Designing an antibody Fv against ribosomal protein eL38

The target is eL38, a protein of the large ribosomal subunit, from Opisthokonta. The antibody meets it at a site made of strands, loops and part of a helix.

Target sequence: MSRKITFNLVLHNNICICLSFLGPPEMPRQITEIKEFLMTARRKDAKSVKIKKNSDNVKFKVRCSKYLYTLVIQDKEKAEKLKQSLPPGLQVKELK

Starting Fv: VH: QVQLVQSGAEVKKPGSSVKVSCKASGGTFDDYIFSWVRQAPGQGLEYLGYIVPEDGSTNYNEKFKGRVTITADKSTSTAYMELSSLRSEDTAVYYCARDGVDITSPDYPVMVWGQGTMVTVSS VL: DVVMTQSPLSLPVTLGQPASISCRSSQSFPDEISGKFINWFQQRPGQSPRRLIYKASSRASGVPDRFSGSGSGTDFTLKISRVEAEDVGVYYCMQDFEDPDTFGQGTKLEIK

This is the structural model for those sequences.
Amino acid sequence: MSRKITFNLVLHNNICICLSFLGPPEMPRQITEIKEFLMTARRKDAKSVKIKKNSDNVKFKVRCSKYLYTLVIQDKEKAEKLKQSLPPGLQVKELK
Amino acid sequence: QVQLVQSGAEVKKPGSSVKVSCKASGGTFDDYIFSWVRQAPGQGLEYLGYIVPEDGSTNYNEKFKGRVTITADKSTSTAYMELSSLRSEDTAVYYCARDGVDITSPDYPVMVWGQGTMVTVSS
Amino acid sequence: DVVMTQSPLSLPVTLGQPASISCRSSQSFPDEISGKFINWFQQRPGQSPRRLIYKASSRASGVPDRFSGSGSGTDFTLKISRVEAEDVGVYYCMQDFEDPDTFGQGTKLEIK
């Protein structure tokens, strides 16, 4: 029972689903940004997440006490999976 | 160019209150966080609190036990800090600072500090 | 409150030599994002503070590249690769992960 957890694997290569992630020349900065965003959204002072779907990307914005943190995702399917990974109990507001 | 201009020095008696203003000139107000930090003579920096003018959110250092109130006036682009029940230990330079609210923005602005306001509390 | 402890508190340095200031937090911040909430400030004599480093290692606009920040967990470091005369002042680390924001005690850098 496996899930499609790695966004880049799903986008890059439908053939190589379960094997291995490609190595060093491909340092996906967005995987790191997604991990950092999710950890920020899990902070005890995280208040809400705003999601705005634009024509060419989806923006996620989390407000913690002081700062706003923004993540931009181009792939709408990855954005939907990220939305499902947000901490339960966090208020999510979808903007037009 | 954005500047934060603070109100002038004040001499206060113990038990009174002081309200320091911080006017942001040359820029927008709503995209920022305004923080207040003080420094007693010869001492380090001490955080008082912040306000986010966009939604009015505030947070205060509990050390001051409700003696500090931070407000903002969008129409004049001015943040205020009021400290009540003054004591001699409150003698310090009080700074305001403006920071961008979206710390992840590729256009993240330079943090700007006011010139400081000396508040002297003496009997 | 999170206590930030700086070392050394006084740092005499020969012009042109490197300098290193460390800052330790009284609690470990969660995960590998913990260092993203460490700031370094410089206060030159008679001036307002200025931020040098935010998010542990990001240099603020206009800050010379001889300044760098690093660290994780509870241990953080500000380095100056070659100290110049204009670097004289007091340096503060600060955490903004837990309310309230808290500063280290300051490190006074002097040219000897």

Numbering runs sequentially along each chain and follows no antibody scheme. On the target, the strands present Lys61, Arg63 and Tyr67 through Thr70, the loops Arg43, Ser65 and Lys66, and the helix Glu36 and Met39. All structures and outcomes here are computed, so experiments might tell a different story.

1. Heavy-chain Asp102 forms a salt bridge with target Lys61, touches Leu68 and hydrogen-bonds to Thr70, while heavy-chain Thr104 rests against target Tyr69 and bonds to the Thr70 backbone. What does D102V + T104Y do to these CDR-H3 contacts? Prediction: the pair is strongly deleterious, and the starting design remains the parent, the best so far. The variant cannot be placed reliably on the target. Lost polar contacts are a plausible cause, though neither change is tested alone.

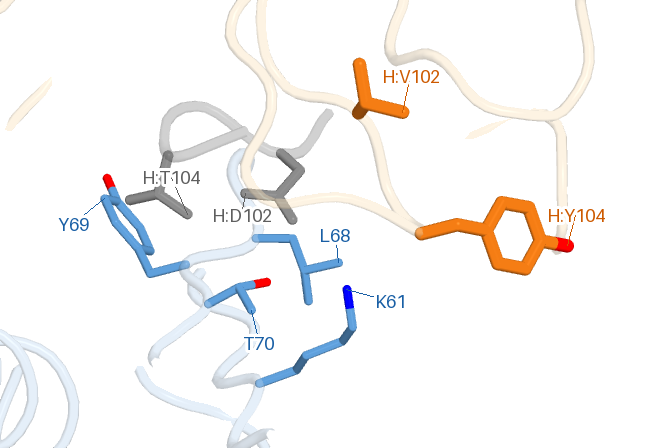
Heavy-chain D102V + T104Y overlaid on the parent's pose, with old side chains gray, new ones orange, and target Lys61, Leu68, Tyr69 and Thr70 blue. The close-ups each come from a single predicted structure, whose polar contacts are dashed; only those that persist from model to model count as bonds in the text.

2. Heavy-chain Tyr108, in CDR-H3, only grazes target Tyr67. How does Y108Q fare? Prediction: it is expected to impair binding severely, so the parent stays. No dependable pose emerges. So faint a contact hardly explains the loss, but the ring may support the loop's shape.

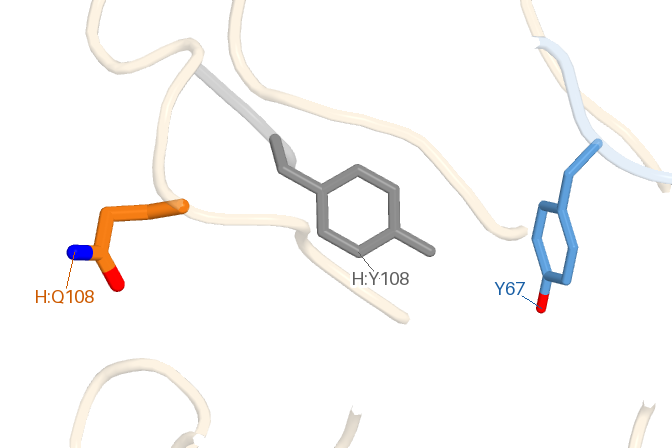
Heavy-chain Y108Q overlaid on the parent's pose, beside target Tyr67.

3. Heavy-chain Val101, in CDR-H3, lies against target Leu68, and their backbones share a hydrogen bond. What follows from V101Q? Prediction: the variant is far superior by the score and becomes the parent. Glutamine keeps both contacts and adds a hydrogen bond to target Arg63. Its longer, polar side chain probably helps by reaching a partner that valine cannot.

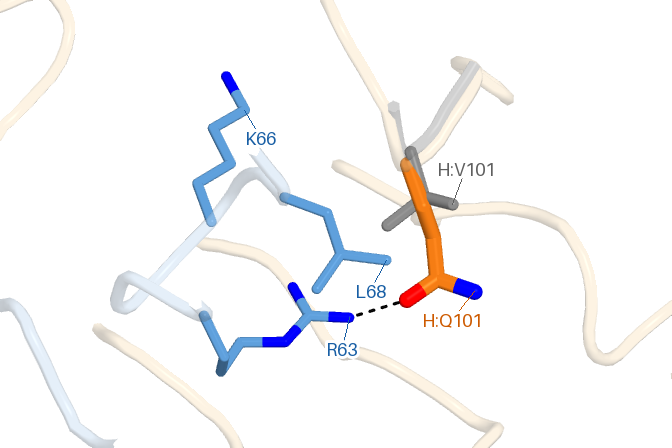
Heavy-chain V101Q with target Arg63, Lys66 and Leu68.

4. Heavy-chain Ile33 (CDR-H1) touches target Lys66 and Tyr67, and heavy-chain Tyr50 (CDR-H2) covers target Ser65 and Lys66 and hydrogen-bonds to their backbone. What happens with I33E + Y50E? Prediction: the changes greatly destabilize the modelled complex and are dropped. The resulting pose is uncertain. Even beside a lysine, two acids seem unable to replace the nonpolar surface and hydroxyl they remove, although the blame cannot be divided.

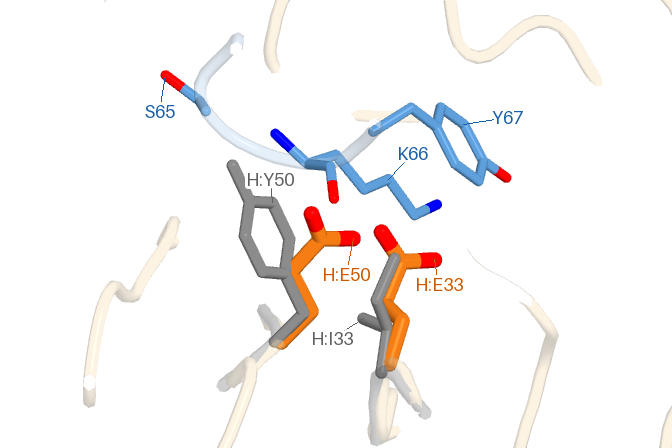
Heavy-chain I33E + Y50E overlaid on the parent's pose, with target Ser65, Lys66 and Tyr67.

5. Heavy-chain Asp99, in CDR-H3, hydrogen-bonds to target Tyr67. What is the effect of D99L? Prediction: it is neutral, and the parent keeps aspartate. Leucine merely brushes target Lys66 and Tyr67, which suggests that the lost hydrogen bond is worth little here.

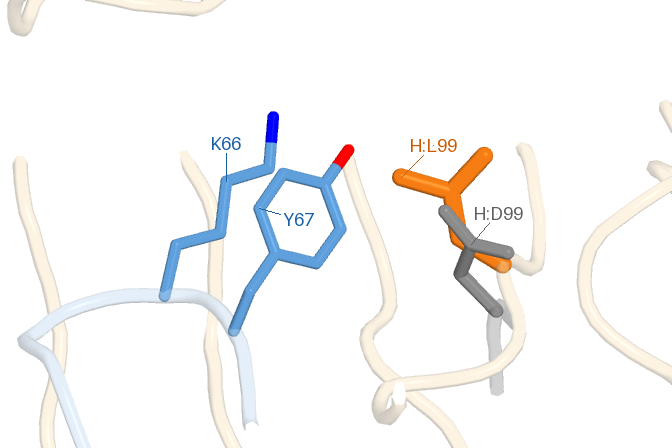
Heavy-chain D99L with target Lys66 and Tyr67.

6. Heavy-chain Ile103, in CDR-H3, sits against target Tyr67 and Tyr69 and pairs its backbone with that of Leu68. How does I103P compare? Prediction: it is inferior by the score and is set aside. Proline still touches both tyrosines, and heavy-chain Asp99 now leans on target Tyr67, but the backbone hydrogen bond disappears. Proline has no amide hydrogen to donate, the likely source of the cost.

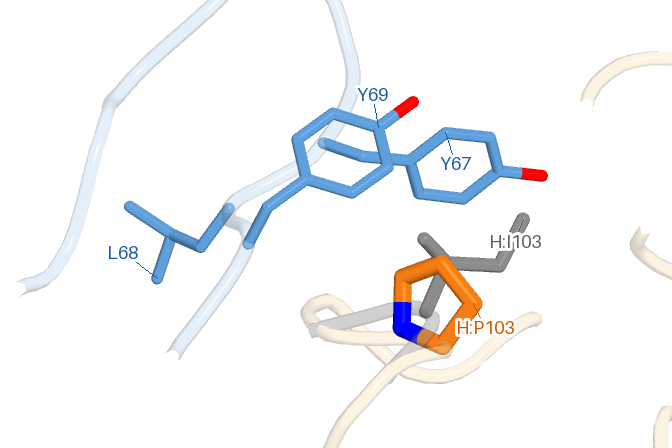
Heavy-chain I103P with target Tyr67, Leu68 and Tyr69.

7. Heavy-chain Gly100 (CDR-H3) scarcely reaches target Tyr67, and light-chain Ser58 (CDR-L2) has no lasting contact with the target. What comes of G100P + S58N? Prediction: the pair is beneficial, and this variant becomes the parent. Neither new residue gains a contact, but heavy-chain Tyr108 now hydrogen-bonds to target Tyr67. Proline may stiffen the loop in a useful shape, though its effect cannot be separated from the asparagine's.

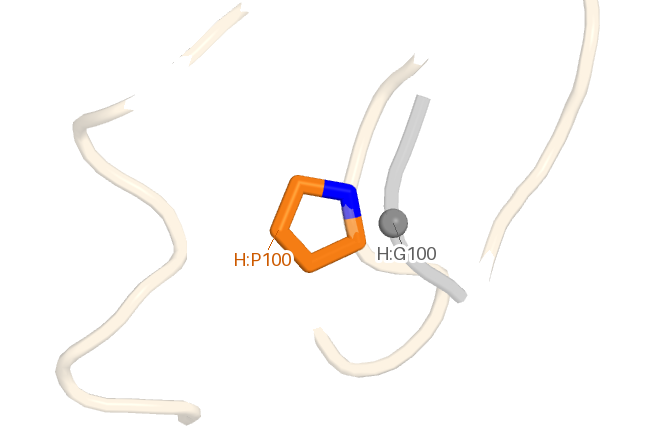
Heavy-chain G100P, with no target residue near enough to draw.

8. In this parent, heavy-chain Tyr108 both hydrogen-bonds to target Tyr67 and lies against it. What does Y108L do? Prediction: it is strongly deleterious and is not kept. Leucine makes no consistent contact with the target. Since neither polar glutamine nor nonpolar leucine substitutes, the position probably needs tyrosine's ring, its hydroxyl or both.

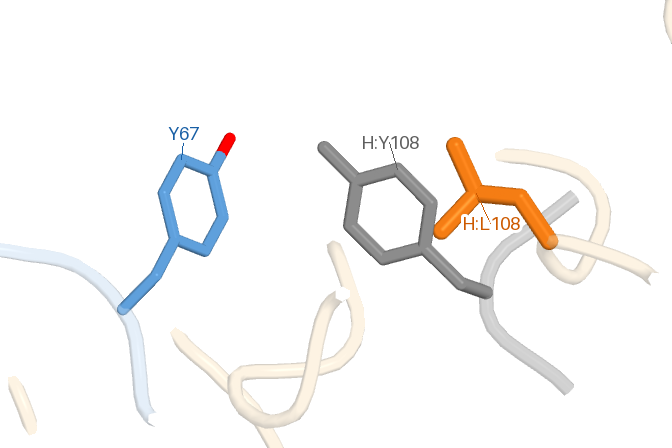
Heavy-chain Y108L with target Tyr67.

9. Heavy-chain Asp99 still hydrogen-bonds to target Tyr67, but now has a proline next to it. How does D99L fare in this parent? Prediction: it is expected to improve binding and is carried forward. Leucine now settles against target Tyr67, trading a hydrogen bond for nonpolar contact. The same change is neutral before G100P + S58N, so that pair may position the loop to let leucine fit.

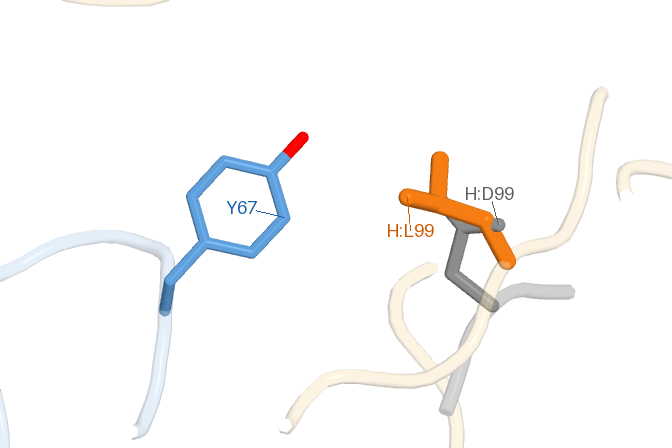
Heavy-chain D99L with target Tyr67.

10. Heavy-chain Ile103 retains its contacts with target Tyr67 and Tyr69 and its backbone bond to Leu68. What results from I103D? Prediction: the change sharply destabilizes the computed complex, and isoleucine stays. The pose shifts: aspartate leaves target Tyr67, keeps Leu68 and Tyr69, touches Gln30 and hydrogen-bonds to Thr70. New contacts form with target Arg29, but heavy-chain Tyr50 loses its hydrogen bond to target Lys66, and heavy-chain Asp102 and Thr104 lose theirs to target Thr70. A charge apparently suits this aromatic patch poorly, and the new contacts do not compensate.

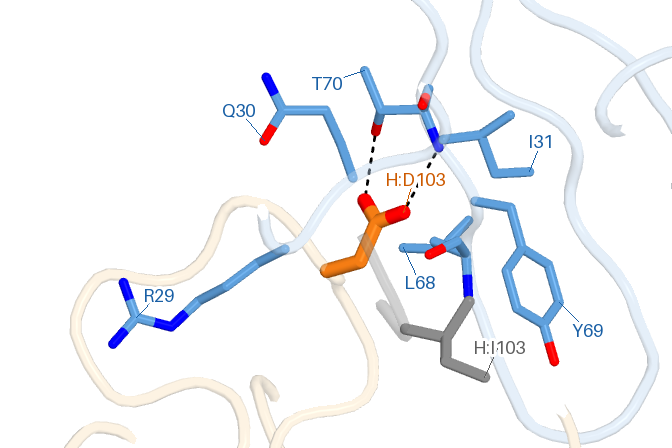
Heavy-chain I103D, with the parent overlaid on the new pose, among target Arg29, Gln30, Ile31, Leu68, Tyr69 and Thr70.

11. And what if the same heavy-chain Ile103, beside the two target tyrosines, takes the change I103M? Prediction: the effect is neutral, leaving the parent as it is. Methionine loses target Tyr69 but holds Tyr67 and the backbone bond to Leu68. Read alongside proline and aspartate, this suggests that the position needs both a nonpolar side chain and a free backbone amide.

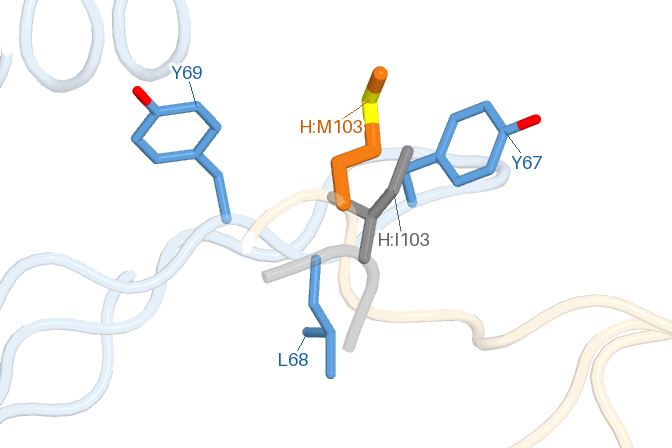
Heavy-chain I103M with target Tyr67, Leu68 and Tyr69.

12. Heavy-chain Thr104 hydrogen-bonds to the backbone of target Thr70. Where does T104L rank? Prediction: it is far inferior by the score and is discarded. Leucine touches target Thr70 but has no hydroxyl to bond with. That bond is probably important, and its loss may also contribute to the result for D102V + T104Y.

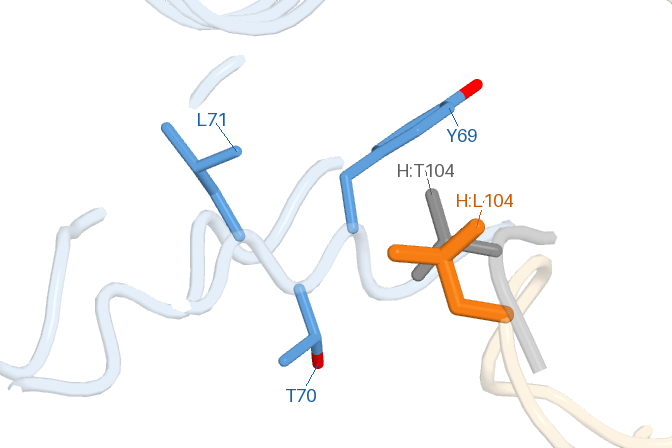
Heavy-chain T104L with target Tyr69, Thr70 and Leu71.

13. Light-chain Ile33, in CDR-L1, rests on Glu36 and Met39 of the target helix. What does I33N bring? Prediction: the change is neutral and is not adopted. Asparagine has no persistent contact with the target, so this patch of packing seems to contribute little.

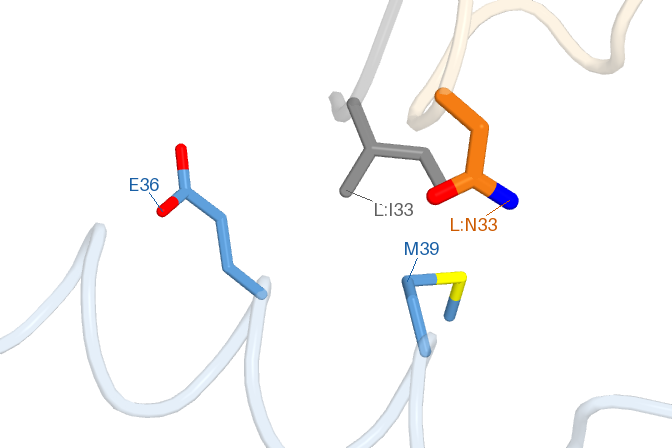
Light-chain I33N with target Glu36 and Met39.

14. Light-chain Phe97, in CDR-L3, hydrogen-bonds through its backbone to target Arg43. How does the complex respond to F97L? Prediction: the variant is about level by the score, and the parent stands. Leucine only skims target Arg43, suggesting that neither the ring nor that bond is essential.

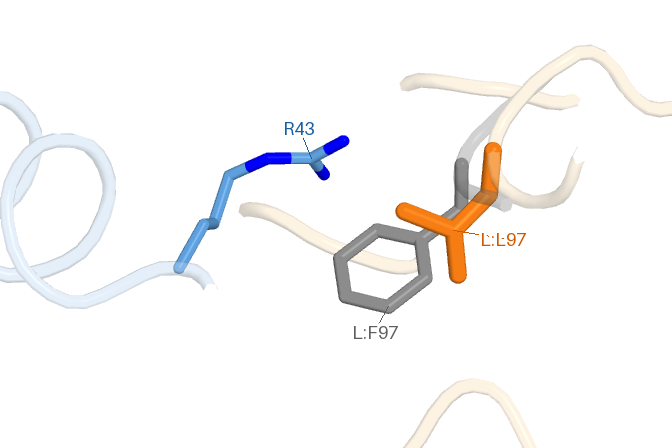
Light-chain F97L with target Arg43.

15. Heavy-chain Leu99 lies against target Tyr67, while light-chain Glu32 (CDR-L1) lightly touches target Glu36 and Met39. What happens with L99E + E32S? Prediction: the pair is neutral, so the parent is retained. Heavy-chain Glu99 still lies against target Tyr67, hydrogen-bonds to it and forms a salt bridge with Lys66. In the light chain, Ser32 grazes target Glu36 and Ser34 gains a backbone hydrogen bond to it, while Lys36 loses its salt bridge to that residue. Gains and losses may cancel, but the two changes are not tested separately.

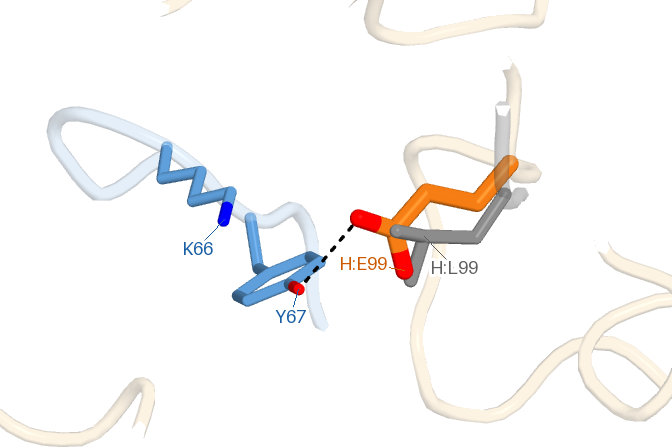
Heavy-chain L99E with target Lys66 and Tyr67.

The best design overall is variant 9, which carries heavy-chain D99L + G100P + V101Q and light-chain S58N. It is far superior to the start by the score, and its interface is predicted with confidence.

Final Fv: VH: QVQLVQSGAEVKKPGSSVKVSCKASGGTFDDYIFSWVRQAPGQGLEYLGYIVPEDGSTNYNEKFKGRVTITADKSTSTAYMELSSLRSEDTAVYYCARLPQDITSPDYPVMVWGQGTMVTVSS VL: DVVMTQSPLSLPVTLGQPASISCRSSQSFPDEISGKFINWFQQRPGQSPRRLIYKASNRASGVPDRFSGSGSGTDFTLKISRVEAEDVGVYYCMQDFEDPDTFGQGTKLEIK

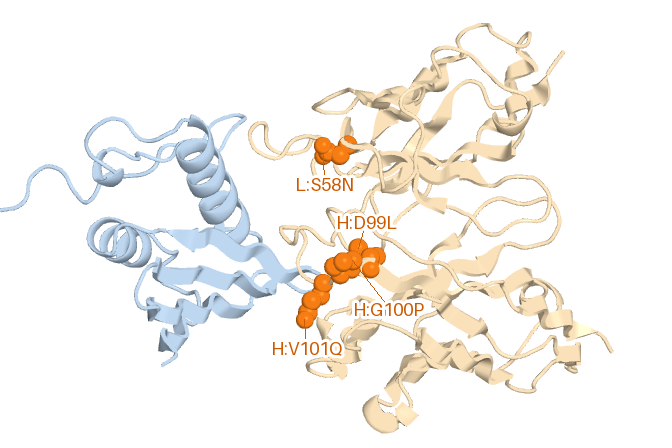
The whole final complex, with the target pale blue, the binder pale orange and the side chains that differ from the start as orange spheres.

The predictions favor a binder that lays CDR-H3 along the target strand from Tyr67 to Thr70. In the heavy chain, they favor glutamine at 101 to reach target Arg63, a nonpolar residue at 103 whose backbone can bond to target Leu68, threonine at 104 for the target Thr70 backbone, and tyrosine at 108 against target Tyr67. Leucine at heavy-chain 99 helps only once heavy-chain Pro100 and light-chain Asn58 are present. Light-chain positions 33 and 97 appear more tolerant.

The heavy-chain changes to avoid are proline or aspartate at 103, leucine at 104, glutamine or leucine at 108, and the pairs D102V + T104Y and I33E + Y50E. Although the site is rich in lysine and arginine, adding acids is not enough: the predictions favor well-placed hydrogen bonds and close packing around target Tyr67.